The target was the phage XkdN-like tail assembly chaperone (TAC) of Desulfuromonas thiophila, or possibly one domain of it. Its site consisted of an exposed, largely acidic beta strand, a neighboring strand and parts of nearby helices.

Target sequence: MKLQKMTQAWFDLPGDPDGAAFEIKHLRAGEIAKITEATSKRRFEFRKGESGELEPIPIFETDGAGERERVIAEAVAGWKNILDADGAPLECTAENRLRLCRELSEADFAALVLFVQDCRRKLAAEIKKQDEAREKN

The starting design was a 72-residue minibinder: QRRYRFRFEYRDRDASLSMDFEYPPGSTNSLFVNAEMRGADGSRRTIRRRLQVPRSKLFPVFRRFLELFFFQ

Predicted starting complex, target first:
Amino acid sequence: MKLQKMTQAWFDLPGDPDGAAFEIKHLRAGEIAKITEATSKRRFEFRKGESGELEPIPIFETDGAGERERVIAEAVAGWKNILDADGAPLECTAENRLRLCRELSEADFAALVLFVQDCRRKLAAEIKKQDEAREKN
Amino acid sequence: QRRYRFRFEYRDRDASLSMDFEYPPGSTNSLFVNAEMRGADGSRRTIRRRLQVPRSKLFPVFRRFLELFFFQ
Repeated sequence: MKLQKMTQAWFDLPGDPDGAAFEIKHLRAGEIAKITEATSKRRFEFRKGESGELEPIPIFETDGAGERERVIAEAVAGWKNILDADGAPLECTAENRLRLCRELSEADFAALVLFVQDCRRKLAAEIKKQDEAREKN
Repeated sequence: QRRYRFRFEYRDRDASLSMDFEYPPGSTNSLFVNAEMRGADGSRRTIRRRLQVPRSKLFPVFRRFLELFFFQ
């Protein structure tokens, strides 16, 4: 049995006037599960049943913004041409990956989420292609 | 067999999704869904659906529902 090599690649942010690019790495199912667990909780509320009696209803709560921020912060391994408000380069540190998510406009953050999701989809497709090639051998 | 009800709440900044799920008494496959989506612009949309989802498959269906509404 051979451990699969971690896959990552550079992707250009489409249409960015500064030529921004991100290095995106593959996230394994266990890594995603940990993020989901960290941003989710369960509680109970009582609501009336069919006969008027109170019954417990489990409520599963997820902090969607927190989950998306953590996925991006974990998936991004590097970047180019990301600038702070003064036009100076922003270093790709763990802190600054979260800062980027929190300080972007709502529209820009939504666009970043979709971009990273697309990059991750392309990486997953490449891994599947590699796995299929190994099975033929 | 009694009914099973549960609720999911997903919040993403100014947007949210709330879903009430119910399996009626005597059923393990017929799932009622009542969902309310609130967009960041304050728009609201409600959806009511009956789905054929075994209880053992509930998490995958829920996860796909999120992907369709929030992640495109």

The binder's first strand paired with the target as in a beta sheet: binder R7, E9 and R11 made backbone hydrogen bonds along target P58, F60, T62 and G64. All structures and binding outcomes described here were computed predictions, not measurements.

## Design 1: R11A and F71L

With R11A and F71L, predicted binding was about unchanged. Binder R11 had paired with the backbone of target T62 and G64, which alanine only grazed. Near the binder's C terminus, F71 had rested against target R68, whereas leucine made a backbone hydrogen bond to target R121. Binder R13 lost its links to target E69 and C101, but new contacts from binder F59 to target T36, E37 and S40 may have compensated. The starting design was retained.

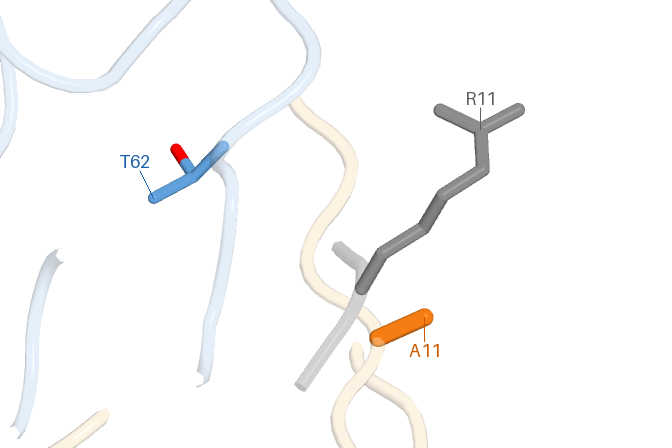
R11A beside target T62, with the old side chain gray, the new one orange and the target blue. These views use one predicted model apiece and draw its polar contacts as dashes; the text follows the consensus of the predictions, so the two can differ.

## Design 2: E9I and Y10F

E9I and Y10F ranked about level with the start and were not kept. Isoleucine gave up a salt bridge to target R43 but removed a negative charge beside target E61, possibly an even trade. Binder F10 touched target T62 and G64 as tyrosine had, so those contacts did not require the hydroxyl.

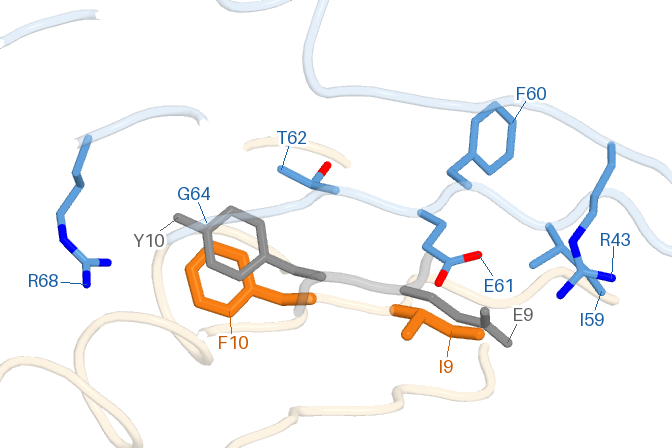
E9I and Y10F among target R43, I59, F60, E61, T62, G64 and R68.

## Design 3: E9R and F71Y

E9R with F71Y gave a poorer predicted binder than the start. Reversing the charge at binder position 9 created salt bridges to target E45 and E61, but put like charges together at target R43. Binder Y71 lay against target Q117 instead of R68, and binder R13 lost its links to target E69 and C101. Neither replacement could be blamed alone, and both were dropped.

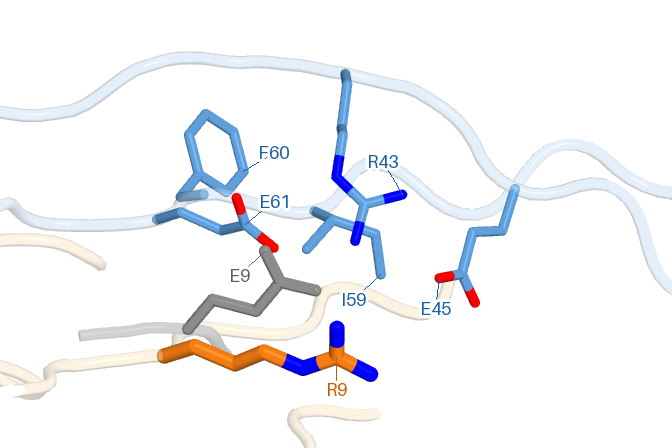
E9R with target R43, E45, I59, F60 and E61.

## Design 4: R11K and F71G

R11K and F71G left the prediction much as it was, so the start remained the best design so far. Lysine preserved both the positive charge and the backbone pairing with target T62 and G64. Glycine removed the ring that had met target R68, and its backbone hydrogen-bonded to target Q117.

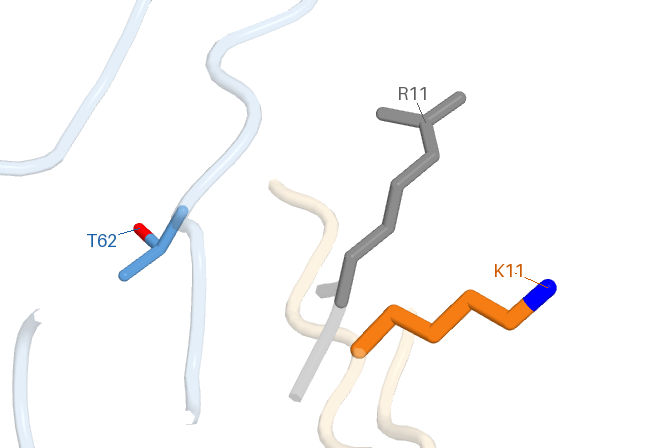
R11K next to target T62.

## Design 5: R63D

R63D came out about even with the start and was not adopted. Arginine in the binder's helix had formed a salt bridge with target E67, while the short, acidic aspartate found no lasting partner. The contacts did not explain why that loss was tolerated.

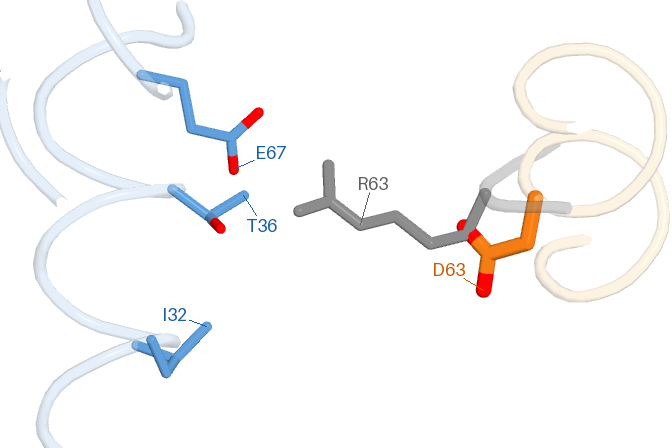
R63D with target I32, T36 and E67.

## Design 6: R3P and E67P

The binder replacements R3P and E67P made no clear difference to predicted binding. In the N-terminal loop, proline kept only a trace of arginine's contact with target E50. Binder E67 had no stable partner, and its replacement just brushed target T36. Proline often disrupts helices, but the pair showed no net cost. Neither was kept.

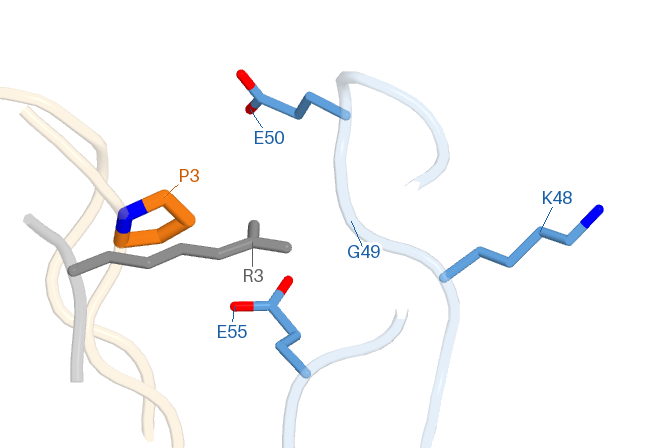
R3P near target K48, G49, E50 and E55.

## Design 7: R5Y and D14S

The design carrying R5Y and D14S was predicted to bind better and became the best design so far. Binder R5 had formed a salt bridge with target E55, but also sat near the positive target R47. Tyrosine lay against target R47 and I57 without that repulsion. In the loop after the strand, binder S14 hydrogen-bonded to target E106, where aspartate had made no lasting contact. Binder R7 also gained a salt bridge to target E45. Either replacement, or both, could have produced the gain.

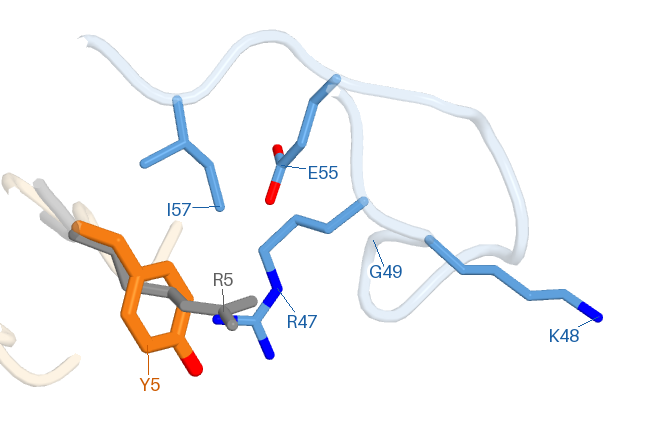
R5Y with target R47, K48, G49, E55 and I57.

## Design 8: E9I

E9I alone strengthened predicted binding relative to design 7 and was carried forward. Isoleucine kept the backbone bonds to target F60 and T62 and the contacts with I59 and E61, while shedding both the attraction to R43 and the repulsion from E61. A beta-branched, hydrophobic residue plausibly suited a strand position beside target I59. Its lack of benefit in design 2 might have reflected the accompanying Y10F or the different background.

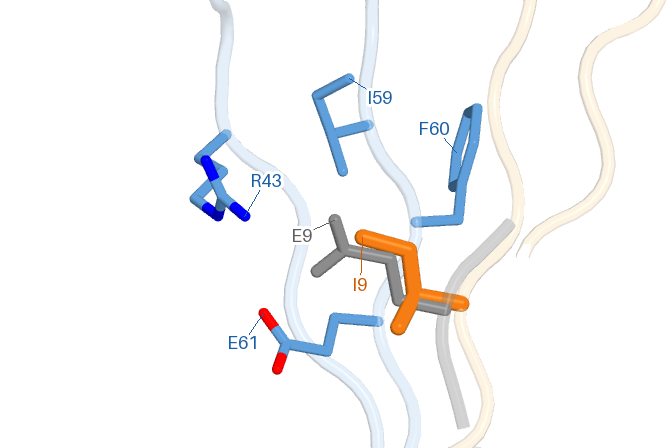
E9I beside target R43, I59, F60 and E61.

## Design 9: F6L and R7W

F6L and R7W came out far behind design 8 in the prediction. Binder F6 had covered target P58, while R7 had paired with the target strand and formed a salt bridge to E45. The variant could not be placed reliably, so its contacts were unknown. Exchanging that charge for a bulky ring was one possible cause, inseparable here from F6L.

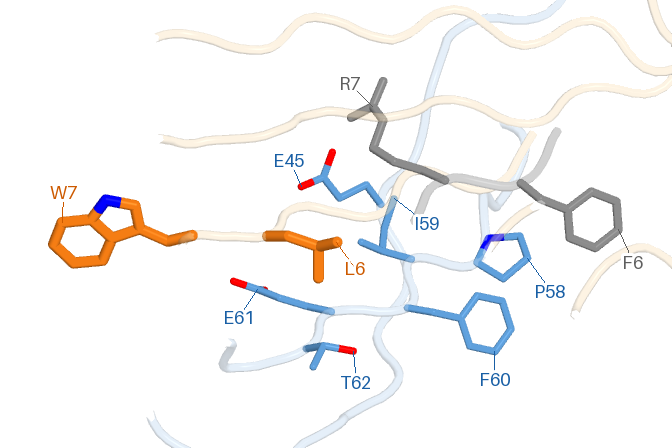
F6L and R7W overlaid on the earlier pose, with target E45 and P58 through T62.

## Design 10: R3G and F71N

Predicted binding was weaker with R3G and F71N. In design 8, binder R3 formed a salt bridge with target E50, which glycine could not supply. Binder F71 no longer had a stable contact, and asparagine only skimmed target Q117. The lost bridge seemed the likelier cause, though it was not tested alone.

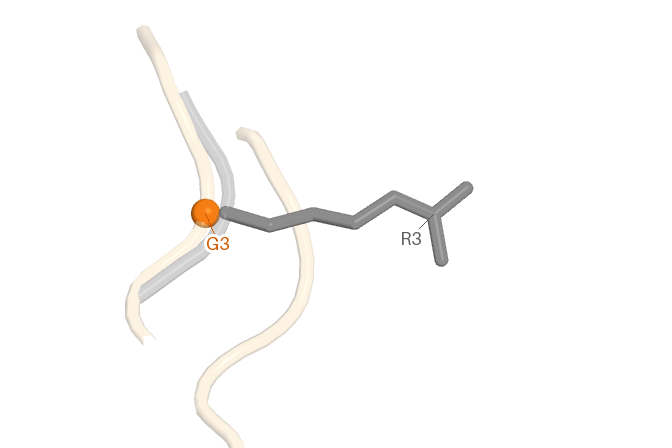
R3G, with the old binder superimposed on the new pose.

## Design 11: R11K

R11K ranked about the same as design 8, which stayed in place. Lysine reproduced arginine's salt bridge to target E61 and its backbone bonds to T62 and G64, extending the pairing to A65. Binder D12 meanwhile lost some packing against target G64 and R68. Either positive side chain appeared to serve.

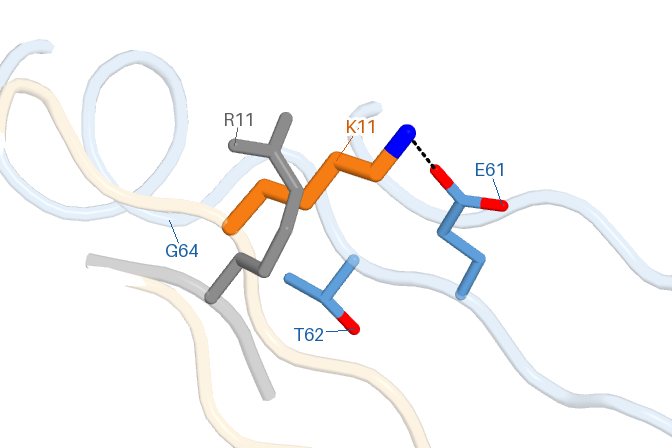
R11K with target E61, T62 and G64.

## Design 12: D12K and S14T

D12K with S14T made a far poorer predicted binder. At the end of the binder strand, D12 had nestled against target G64 and formed a salt bridge with R68. Lysine made only a glancing contact with target A65, while threonine, like serine before it, hardly reached target E106. The binder shifted, and its R63 lost the bridge to target E67. Charge reversal beside target R68 was a plausible cause, although S14T could have contributed.

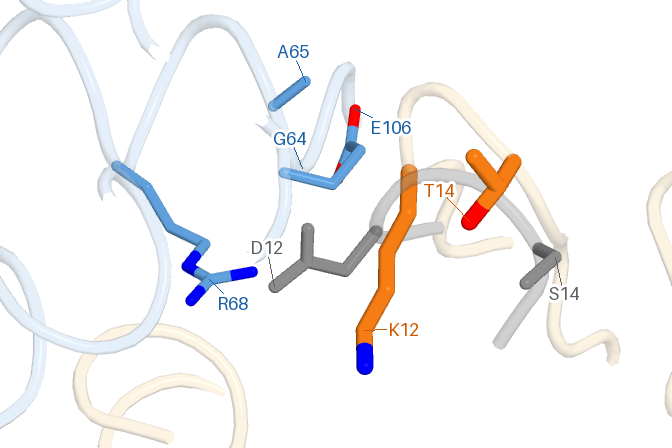
D12K and S14T with target G64, A65, R68 and E106.

## Design 13: M19V

M19V had no appreciable effect on the ranking and was not kept. Neither methionine nor valine at this position in the binder's second strand engaged the target consistently, which probably explained the indifference.

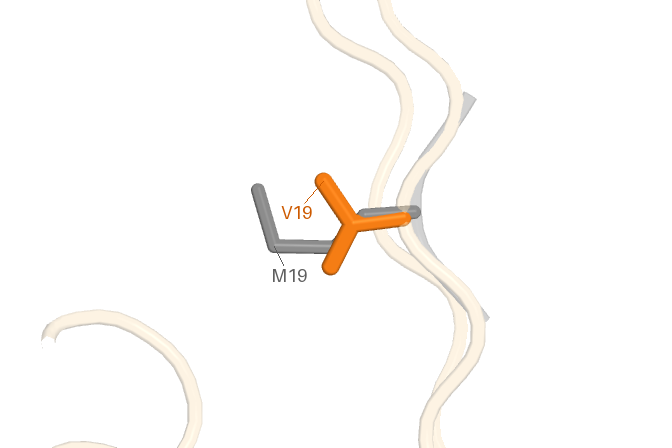
M19V, with no target residue near enough to be drawn.

## Design 14: Y10P and R11V

Y10P and R11V ranked far worse than design 8. Binder Y10 had lain against target T62 and G64, and R11 had bonded to their backbone while bridging to target E61. No reliable arrangement of the complex emerged for the variant. Proline lacks an amide hydrogen and fits regular strands poorly, so it may have distorted the pairing, though valine also removed a charge.

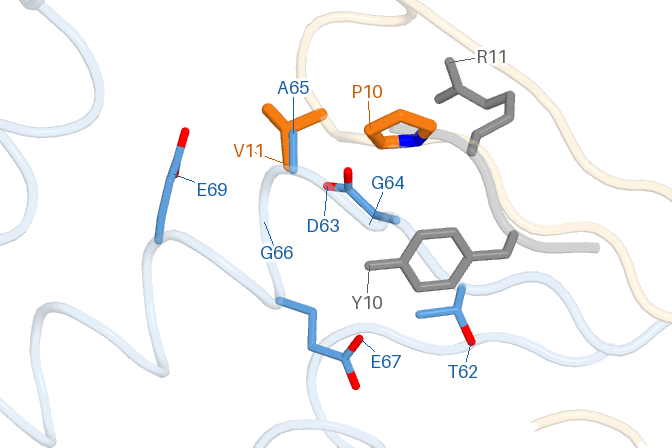
Y10P and R11V overlaid on the earlier pose, with target T62 through E67 and E69.

## Design 15: R7Y and Y10H

With R7Y and Y10H, predicted binding was much weaker. The replacements removed the arginine that bridged to target E45 and altered the ring that met target T62 and G64. The variant's placement was too uncertain to describe new contacts. As in design 9, an aromatic residue at binder position 7 accompanied a large loss, but again alongside another replacement.

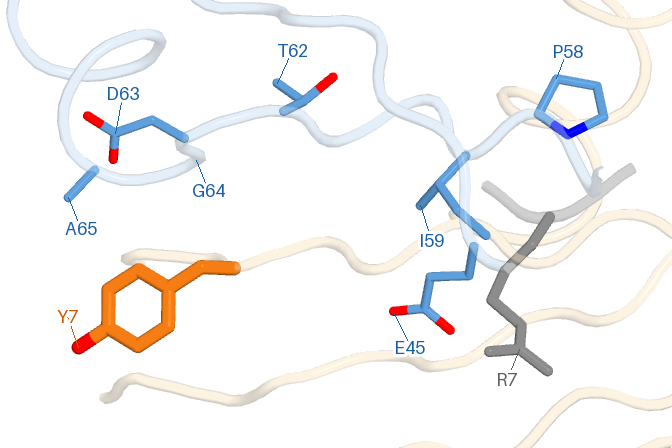
R7Y overlaid on the earlier pose, with target E45, P58, I59 and T62 through A65.

## Design 16: R63Q

R63Q fell far behind design 8 in the prediction. Neutral glutamine lost the salt bridge to target E67 and found no substitute. Binder D12 also lost packing against target R68, and binder R13 came near that same positive residue. Because R63D had broken the bridge without penalty in the starting design, the bridge alone was an incomplete explanation. The background or these secondary changes may have mattered.

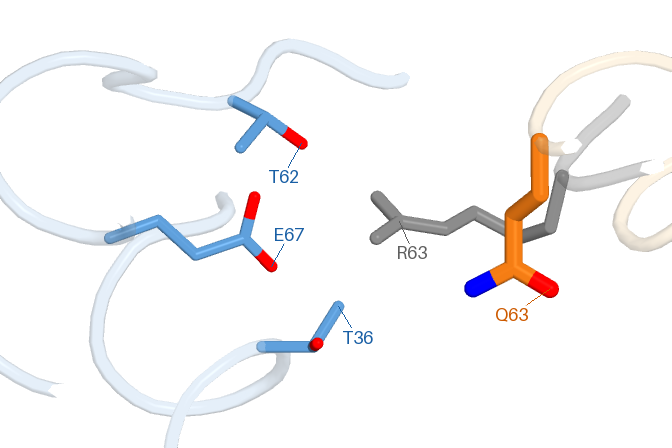
R63Q with target T36, T62 and E67.

## Design 17: F6Q and F71G

F6Q and F71G produced a better predicted binder, which succeeded design 8 as the best design so far. Glutamine retained phenylalanine's contact with target P58 and added a hydrogen bond to its backbone. Glycine removed a large hydrophobic group with no lasting target partner and lightly touched target L114 and Q117. F71G had brought no gain alongside R11K in design 4, which hinted at a role for glutamine without isolating it.

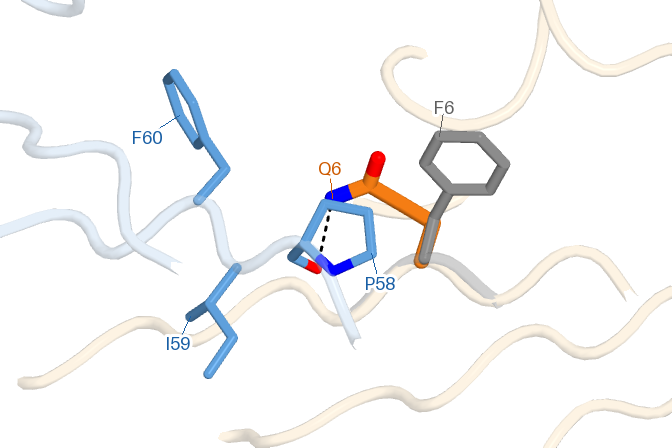
F6Q beside target P58, I59 and F60.

## Design 18: Y5F

The Y5F variant was predicted to bind about as well as design 17, and tyrosine stayed. Phenylalanine lost the hydrogen bond and packing with target E55 but still leaned on I57. This suggested that the ring mattered more than its hydroxyl.

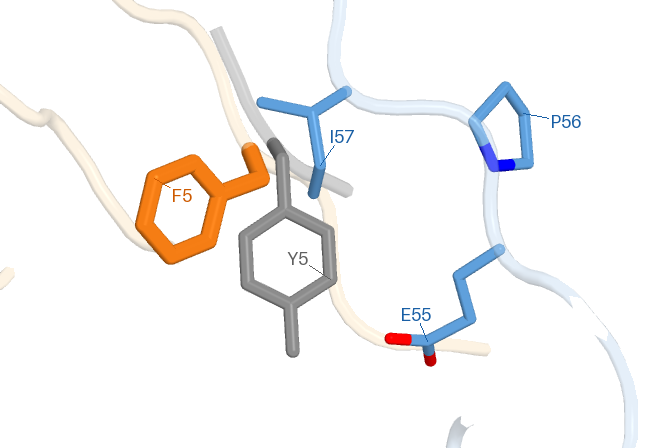
Y5F with target E55, P56 and I57.

## Design 19: A15R

A15R ranked roughly level with design 17 and was not adopted. Alanine in the binder's second strand had made no stable target contact. Arginine brought a positive charge near target R68 without gaining a salt bridge, yet carried no evident penalty.

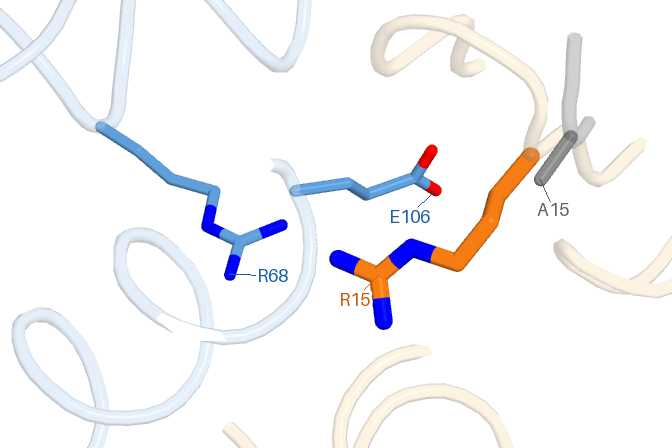
A15R near target R68 and E106.

## What the predictions favored

Design 17 was the best overall. It carried R5Y, F6Q, E9I, D14S and F71G, ranked far better than the start and had a confidently predicted interface.

Final sequence: QRRYYQRFIYRDRSASLSMDFEYPPGSTNSLFVNAEMRGADGSRRTIRRRLQVPRSKLFPVFRRFLELFFGQ

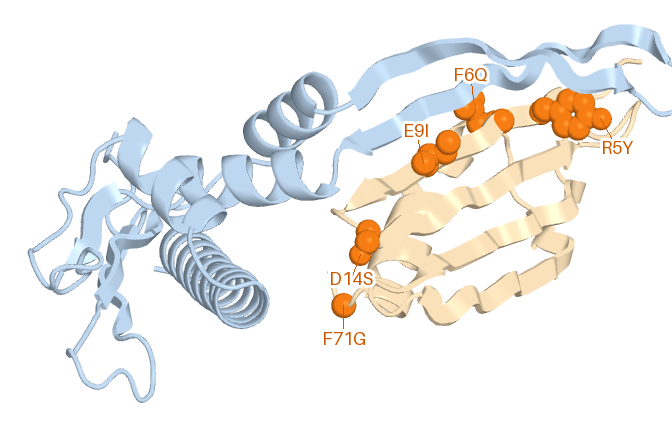
The final complex, with the target pale blue, the binder pale orange and side chains that differ from the start as orange spheres.

The predictions favored a regular binder strand whose positions 7, 9 and 11 paired with the target backbone from P58 to G64. Along it, they favored an aromatic ring at 5 against target I57, and isoleucine over either charge tried at 9, beside target I59 and E61. Glutamine at 6 and serine at 14 each belonged to an improving pair. Binder F8, never varied, met target F60, and either tyrosine or phenylalanine at 10 met target T62 and G64.

Around the strand, the favored charges complemented the target: binder R3 near target E50 and E55, R7 near E45, D12 against R68, and the helical R63 opposite E67. Position 11 accepted arginine or lysine beside target E61, and position 71 needed no large side chain.

The predictions argued against proline within the pairing strand, an aromatic residue at 7 and a positive charge at 12, although each warning came from paired replacements. They also favored keeping binder R3 and R63 in the improved interface, even though the starting design had tolerated replacing them.